User: How does this 80-residue minibinder sit on its target, a DUF2171 domain-containing protein from Paraburkholderia?

Target: MPKKEAKDLQVGDVQLHAGMVRQTIVSVTPIGRTGGYVEITSHQLGKPDNVEVATVPAHMLVEVIED

Starting design: MSEEEEREIMDFLFSSLRSFNARVTRLAREGDEEAIKEFARRHFTLHRPLFERILRRSSDPEVRRLVNSAMDYYESLLNN

Predicted starting complex, target first:
Amino acid sequence: MPKKEAKDLQVGDVQLHAGMVRQTIVSVTPIGRTGGYVEITSHQLGKPDNVEVATVPAHMLVEVIED
Amino acid sequence: MSEEEEREIMDFLFSSLRSFNARVTRLAREGDEEAIKEFARRHFTLHRPLFERILRRSSDPEVRRLVNSAMDYYESLLNN
Repeated sequence: MPKKEAKDLQVGDVQLHAGMVRQTIVSVTPIGRTGGYVEITSHQLGKPDNVEVATVPAHMLVEVIED
Repeated sequence: MSEEEEREIMDFLFSSLRSFNARVTRLAREGDEEAIKEFARRHFTLHRPLFERILRRSSDPEVRRLVNSAMDYYESLLNN
């Protein structure tokens, strides 16, 4: 399963959270005094009206679904 | 551990994690990154025994992946 750093997520990427939940990335925004965190907005695949927000370290590795 | 007890512990841990992440978001927006690390340390220390109990007693690979992912998140915050 390919991984990328959270800061490198692109809008439209599909993240596989905890090996189970597909999350379509809506936005990735650097936050924090040093840019050490990213604020990610996403929705579960198939639920575009249910947008969730999470903040993770910018360099945290996350799983991304390959095409 | 019974399946009901495991579910209750998992529900508690992940509900707590959701609240924790909301606080991390607020602290990051405010630029208080030292507070993030301190809050993460306290929160992880408080809940680590339950995460570890699940890992000792559960053979469900989905449960194990969720718990390991949660612990990795805390460690990423502490090491950031």

Expert: Its three helices meet the target's strands and loops. Helix 1 lies across target Ala54 and Thr55, helix 2 meets Tyr37 and the loop around Arg33, and helix 3 runs from Met20 to Pro57 and Met60. All structures here are predicted, and every binding outcome is inferred from them rather than measured.

User: What do A28M and I36W do to the binder?

Expert: Computed binding goes down sharply. Binder Ala28 and Ile36 both rest against target Tyr37, with Ala28 also touching Ile31. Bulkier side chains may not fit there, but the variant has no reliable pose to confirm that.

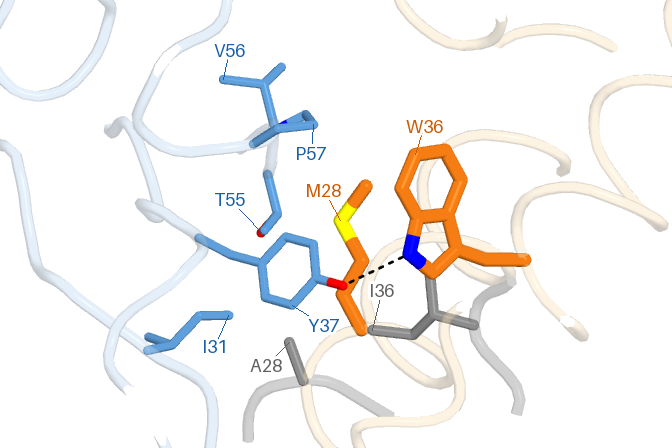
A28M and I36W near target Ile31 and Tyr37, with old side chains gray, new ones orange and target residues blue. The close-ups each come from a single predicted structure, whose polar contacts are dashed; the discussion ignores those that don't recur across predictions.

User: What about R29Q with E62R?

Expert: The variant ranks about level with the start, which remains the running best. Binder Gln29 replaces a salt bridge to target Glu39 with a hydrogen bond. Position 62 touches target Met20 with either charge, suggesting that charge matters little to that contact.

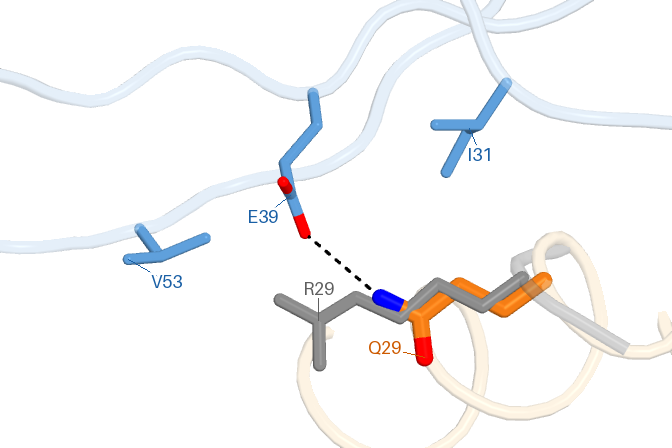
R29Q beside target Ile31, Glu39 and Val53.

User: And S76A?

Expert: Computed binding is essentially unchanged, and the mutation is not kept. Alanine lies against target Pro57 and Met60 as serine does, so the hydroxyl seems dispensable.

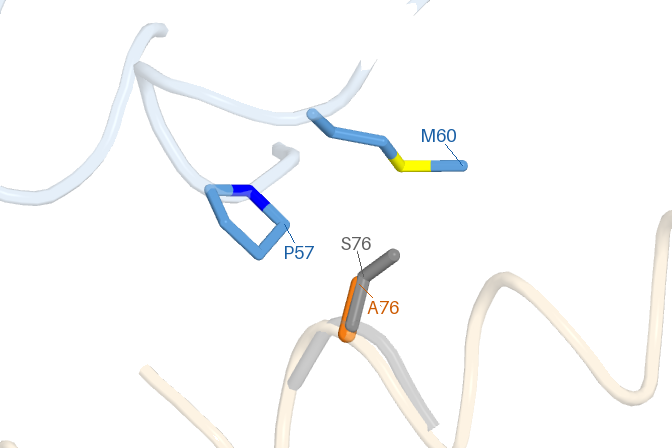
S76A beside target Pro57 and Met60.

User: How do T25K and E33D fare?

Expert: They are predicted to destabilize the complex. Binder Lys25 trades a hydrogen bond to target Thr55 for a salt bridge to Glu39, while binder Arg29 loses its own bridge to that residue. The pose shifts, and the shorter Asp33 only grazes target Thr34 and Tyr37, losing glutamate's hydrogen bonds to the loop. Either mutation could be responsible.

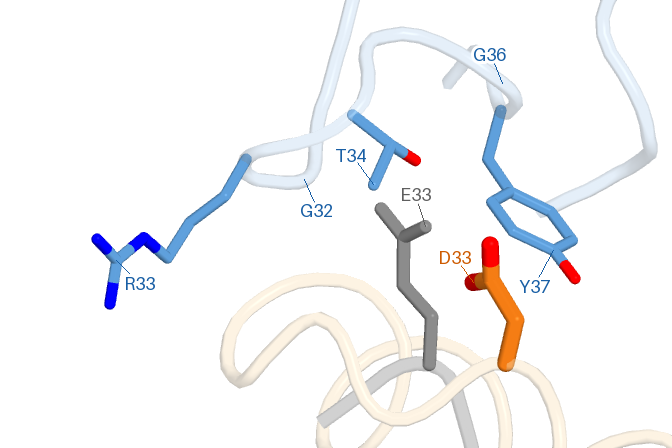
E33D near target Arg33, Thr34 and Tyr37.

User: What happens with L77W?

Expert: Computed binding goes up, making this the running best. Leucine touches target Tyr37 and Pro57; tryptophan also reaches Val56 and Met60 and hydrogen-bonds to the Thr55 backbone. Its broad ring and NH donor appear to suit a nonpolar patch beside exposed backbone. The binder also repositions, bringing its Leu13 and Phe14 onto target Met20, while its Asn21 loses a bond to the Thr55 backbone.

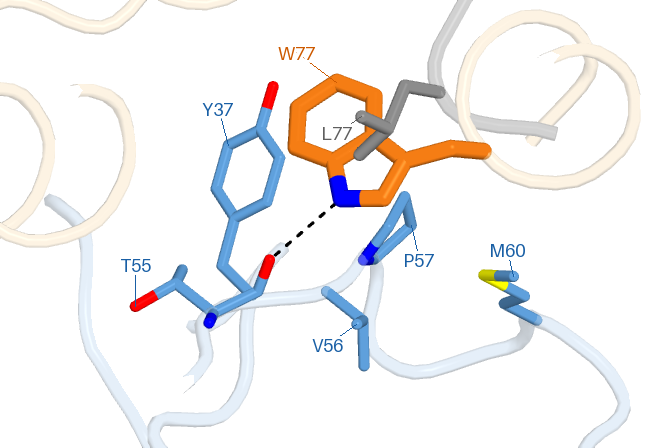
L77W among target Tyr37, Thr55, Val56, Pro57 and Met60, with the old binder laid onto the new pose.

User: What about E6V with E33D?

Expert: This variant ranks higher, and both mutations join Trp77 in the running best. Binder position 6 has no lasting target contact either way. Asp33 gives up target Tyr37 but keeps the bond to the Arg33 backbone and adds hydrogen bonds to Thr34. The shorter acid may suit the loop in this pose, though its effect is not isolated.

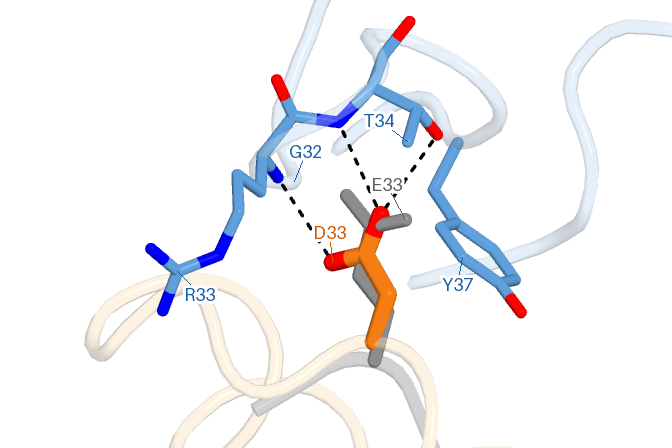
E33D beside target Gly32, Arg33 and Thr34.

User: And W77E with N80I?

Expert: Computed binding goes down steeply, and no dependable pose emerges. Binder Trp77 and Asn80 both touch target Pro57 and Met60 in the running best. Replacing the ring with a charge on that nonpolar surface is probably costly, although Ile80 may contribute.

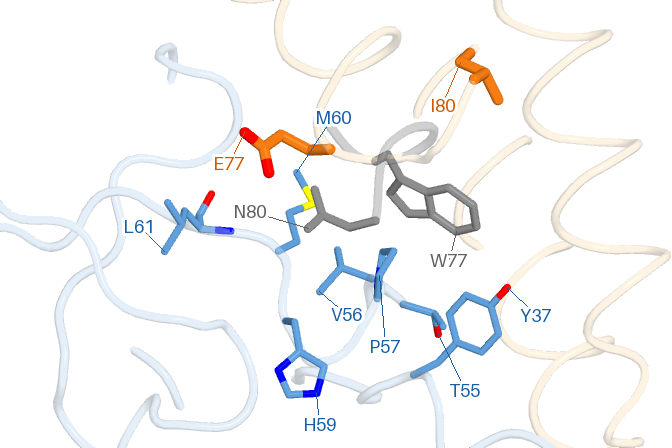
W77E and N80I near target Tyr37, Pro57 and Met60, with the variant laid onto the earlier design's pose.

User: What do L17Q and A28G do?

Expert: They are predicted to destabilize the complex greatly. Binder Gln17 exchanges leucine's contact with target Ala18 for a hydrogen bond to His17. Gly28 loses alanine's contact with target Ile31 and bonds to Gly32, backbone to backbone. The new bonds may not repay the lost nonpolar packing, and glycine can also loosen a helix.

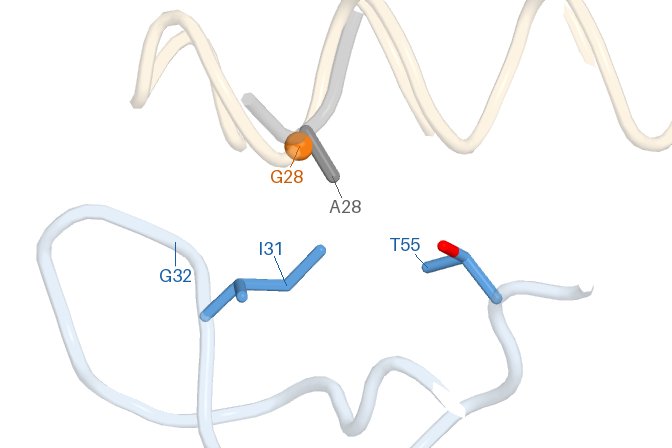
A28G near target Ile31 and Gly32.

User: How does W77M compare?

Expert: It ranks far lower. Methionine still reaches target Tyr37, Val56 and Pro57, but misses Met60 and cannot donate the hydrogen bond to Thr55. Binder Leu13 and Phe14 also leave target Met20, so a flexible nonpolar chain seems unable to support the same pose.

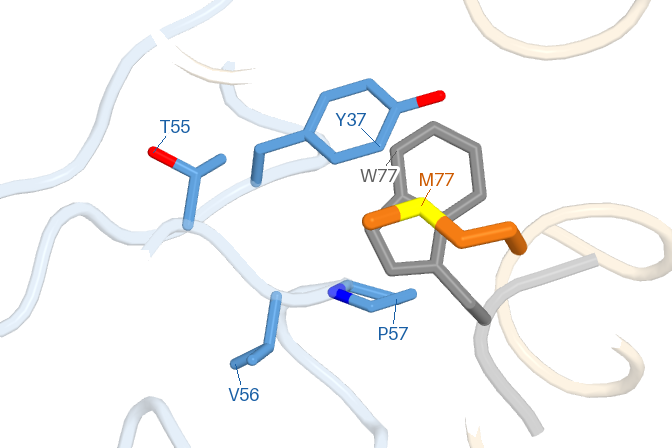
W77M near target Tyr37, Val56 and Pro57, with the old binder laid onto the new pose.

User: And A70W with W77L?

Expert: Computed binding goes down a long way. Binder Ala70 only brushes target Ala18, and tryptophan there finds no consistent partner. Leu77 retains just target Pro57, so the variant gives up a well-placed ring with no apparent compensation from the new one.

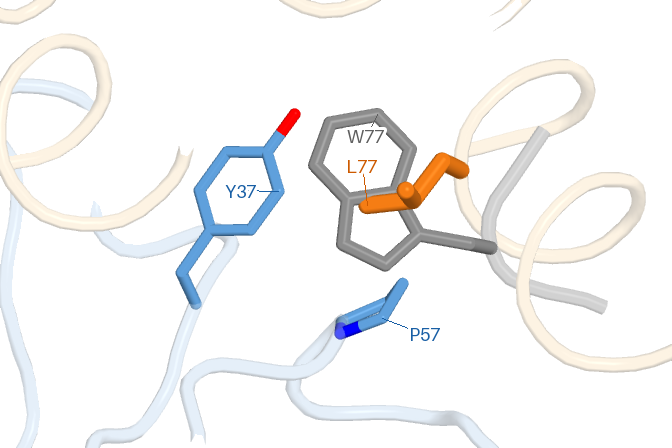
W77L near target Tyr37 and Pro57, with the old binder laid onto the new pose.

User: What about L17V and R65T?

Expert: The pair ranks much lower. Binder position 17 switches from target Ala18 to Met20, and Thr65 loses arginine's hydrogen bond to the target's Gly19 backbone. Both new side chains are shorter and branch near the backbone, which may cost reach and helix stability.

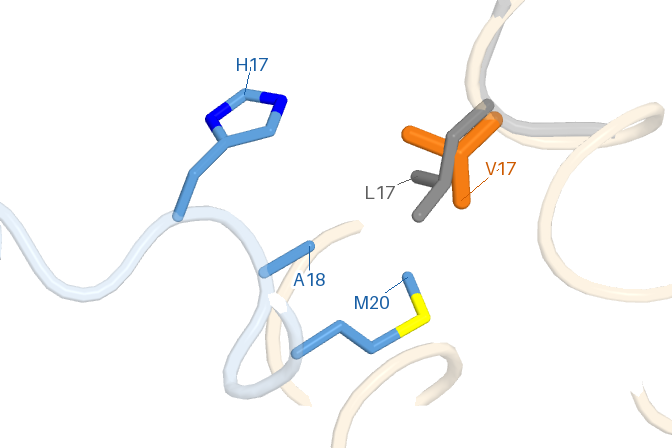
L17V near target His17, Ala18 and Met20.

User: What does L17F do?

Expert: It is predicted to destabilize the complex. Phenylalanine keeps leucine's contact with target Ala18 and adds Met20, so the contacts do not explain the decline.

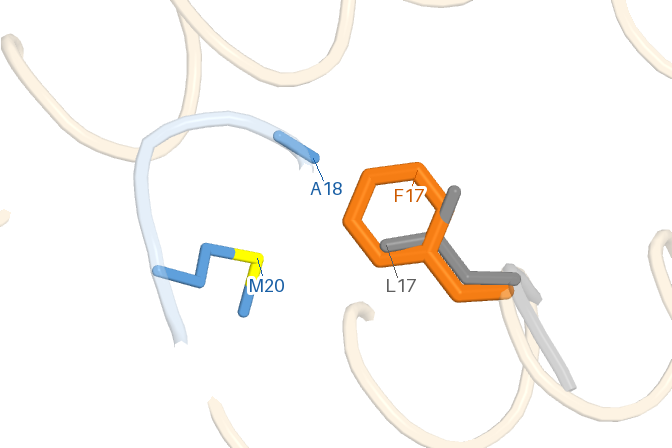
L17F beside target Ala18 and Met20.

User: And W77L alone?

Expert: Computed binding goes down sharply. Leucine holds target Tyr37 and Pro57 but loses Val56, Met60 and the Thr55 bond. The pose shifts, taking binder Leu13 and Phe14 off target Met20. This reversal is thus enough for a large predicted loss without A70W.

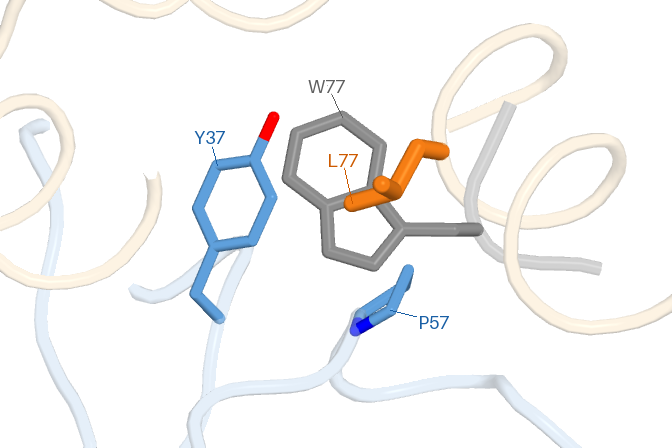
W77L beside target Tyr37 and Pro57, with the old binder laid onto the new pose.

User: How about W77I with N80Y?

Expert: This variant ranks far lower. Binder Ile77 keeps only target Pro57. Tyr80 leaves target Met60, lies against Gly36, Tyr37 and Pro57, and bonds to the Gly36 backbone as the binder shifts. A ring at position 80 apparently cannot stand in for the one at 77.

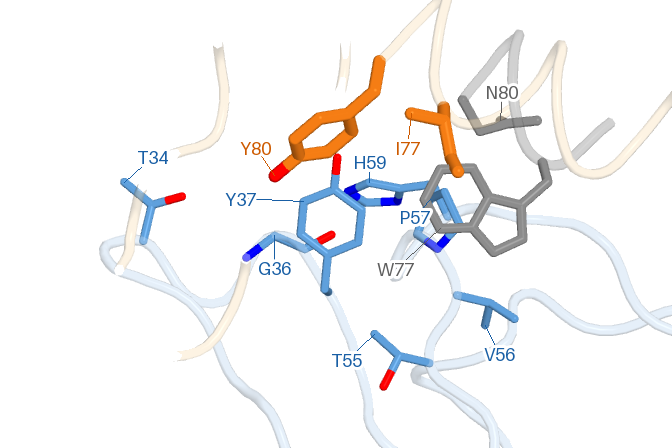
N80Y and W77I near target Gly36, Tyr37 and Pro57.

User: What happens with M10K and I36V?

Expert: They are predicted to stabilize the complex, and both enter the running best. Binder position 10 has no steady partner before or after, and Val36 touches target Tyr37 as isoleucine does. Binder Ala28 gains a backbone bond to target Gly32, while Leu17 leaves target Ala18. The smaller valine might let the loop settle closer, but the contacts give no clear explanation.

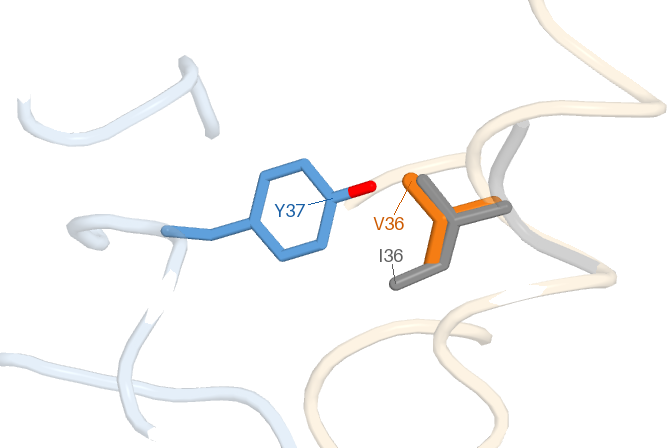
I36V beside target Tyr37.

User: And F14L with N21H?

Expert: Computed binding goes up, and this becomes the running best. Binder Leu14 preserves the contact with target Met20. His21 stays against target Ala54 and adds a hydrogen bond to the Thr55 backbone. Binder Lys10 now lies along target Met20 and bonds to its backbone. These added bonds may explain the gain, though neither mutation is tested alone.

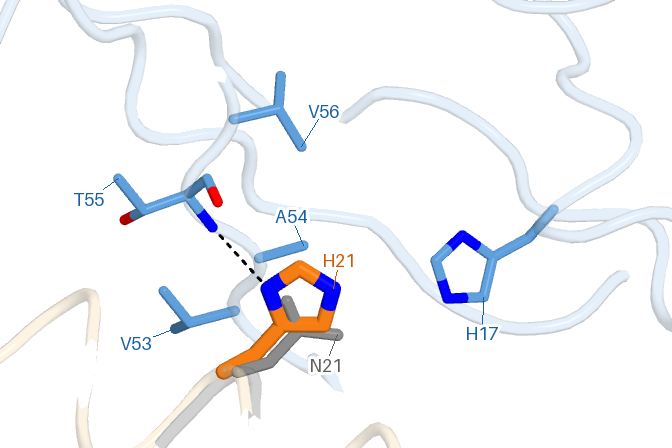
N21H near target His17, Ala54 and Thr55.

User: Which design is best overall?

Expert: The one carrying E6V, M10K, F14L, N21H, E33D, I36V and L77W. It ranks far higher than the start, and its interface is predicted with confidence.

Final design: MSEEEVREIKDFLLSSLRSFHARVTRLAREGDDEAVKEFARRHFTLHRPLFERILRRSSDPEVRRLVNSAMDYYESWLNN

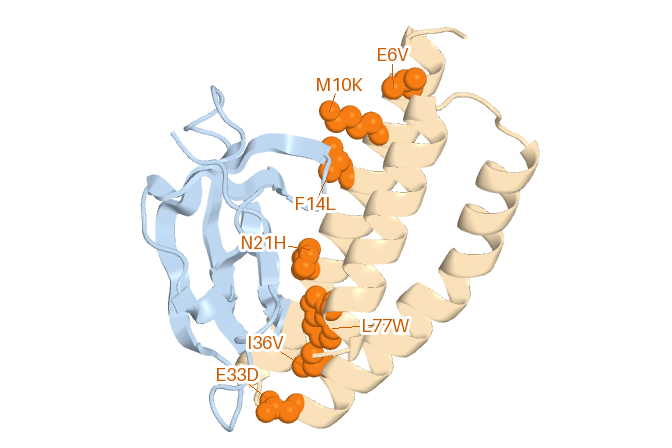
The final complex, with the target pale blue, the binder pale orange and side chains that differ from the start as orange spheres.

User: What does this target want from a binder?

Expert: The predictions most clearly favor tryptophan at binder position 77, covering target Tyr37, Val56, Pro57 and Met60 while bonding to the Thr55 backbone. In the favored pose, binder Leu13, Leu14, Leu66 and the long chain of Lys10 gather around target Met20, and aromatic Tyr73 spans target His17, Ala18 and Met60.

With less certainty, since the evidence comes from paired mutations, they favor compact nonpolar residues at binder positions 28 and 36, facing target Ile31 and Tyr37. They also favor polar partners: binder His21 and Thr25 for target Thr55, Arg29 for target Glu39, and Asp33 for the target's Arg33 loop.

They disfavor phenylalanine at binder position 17 and every tested variant that replaces Trp77. Other combinations to avoid are added bulk at 28 and 36, Gln17 with Gly28, Val17 with Thr65 and, in the starting design, Lys25 with Asp33.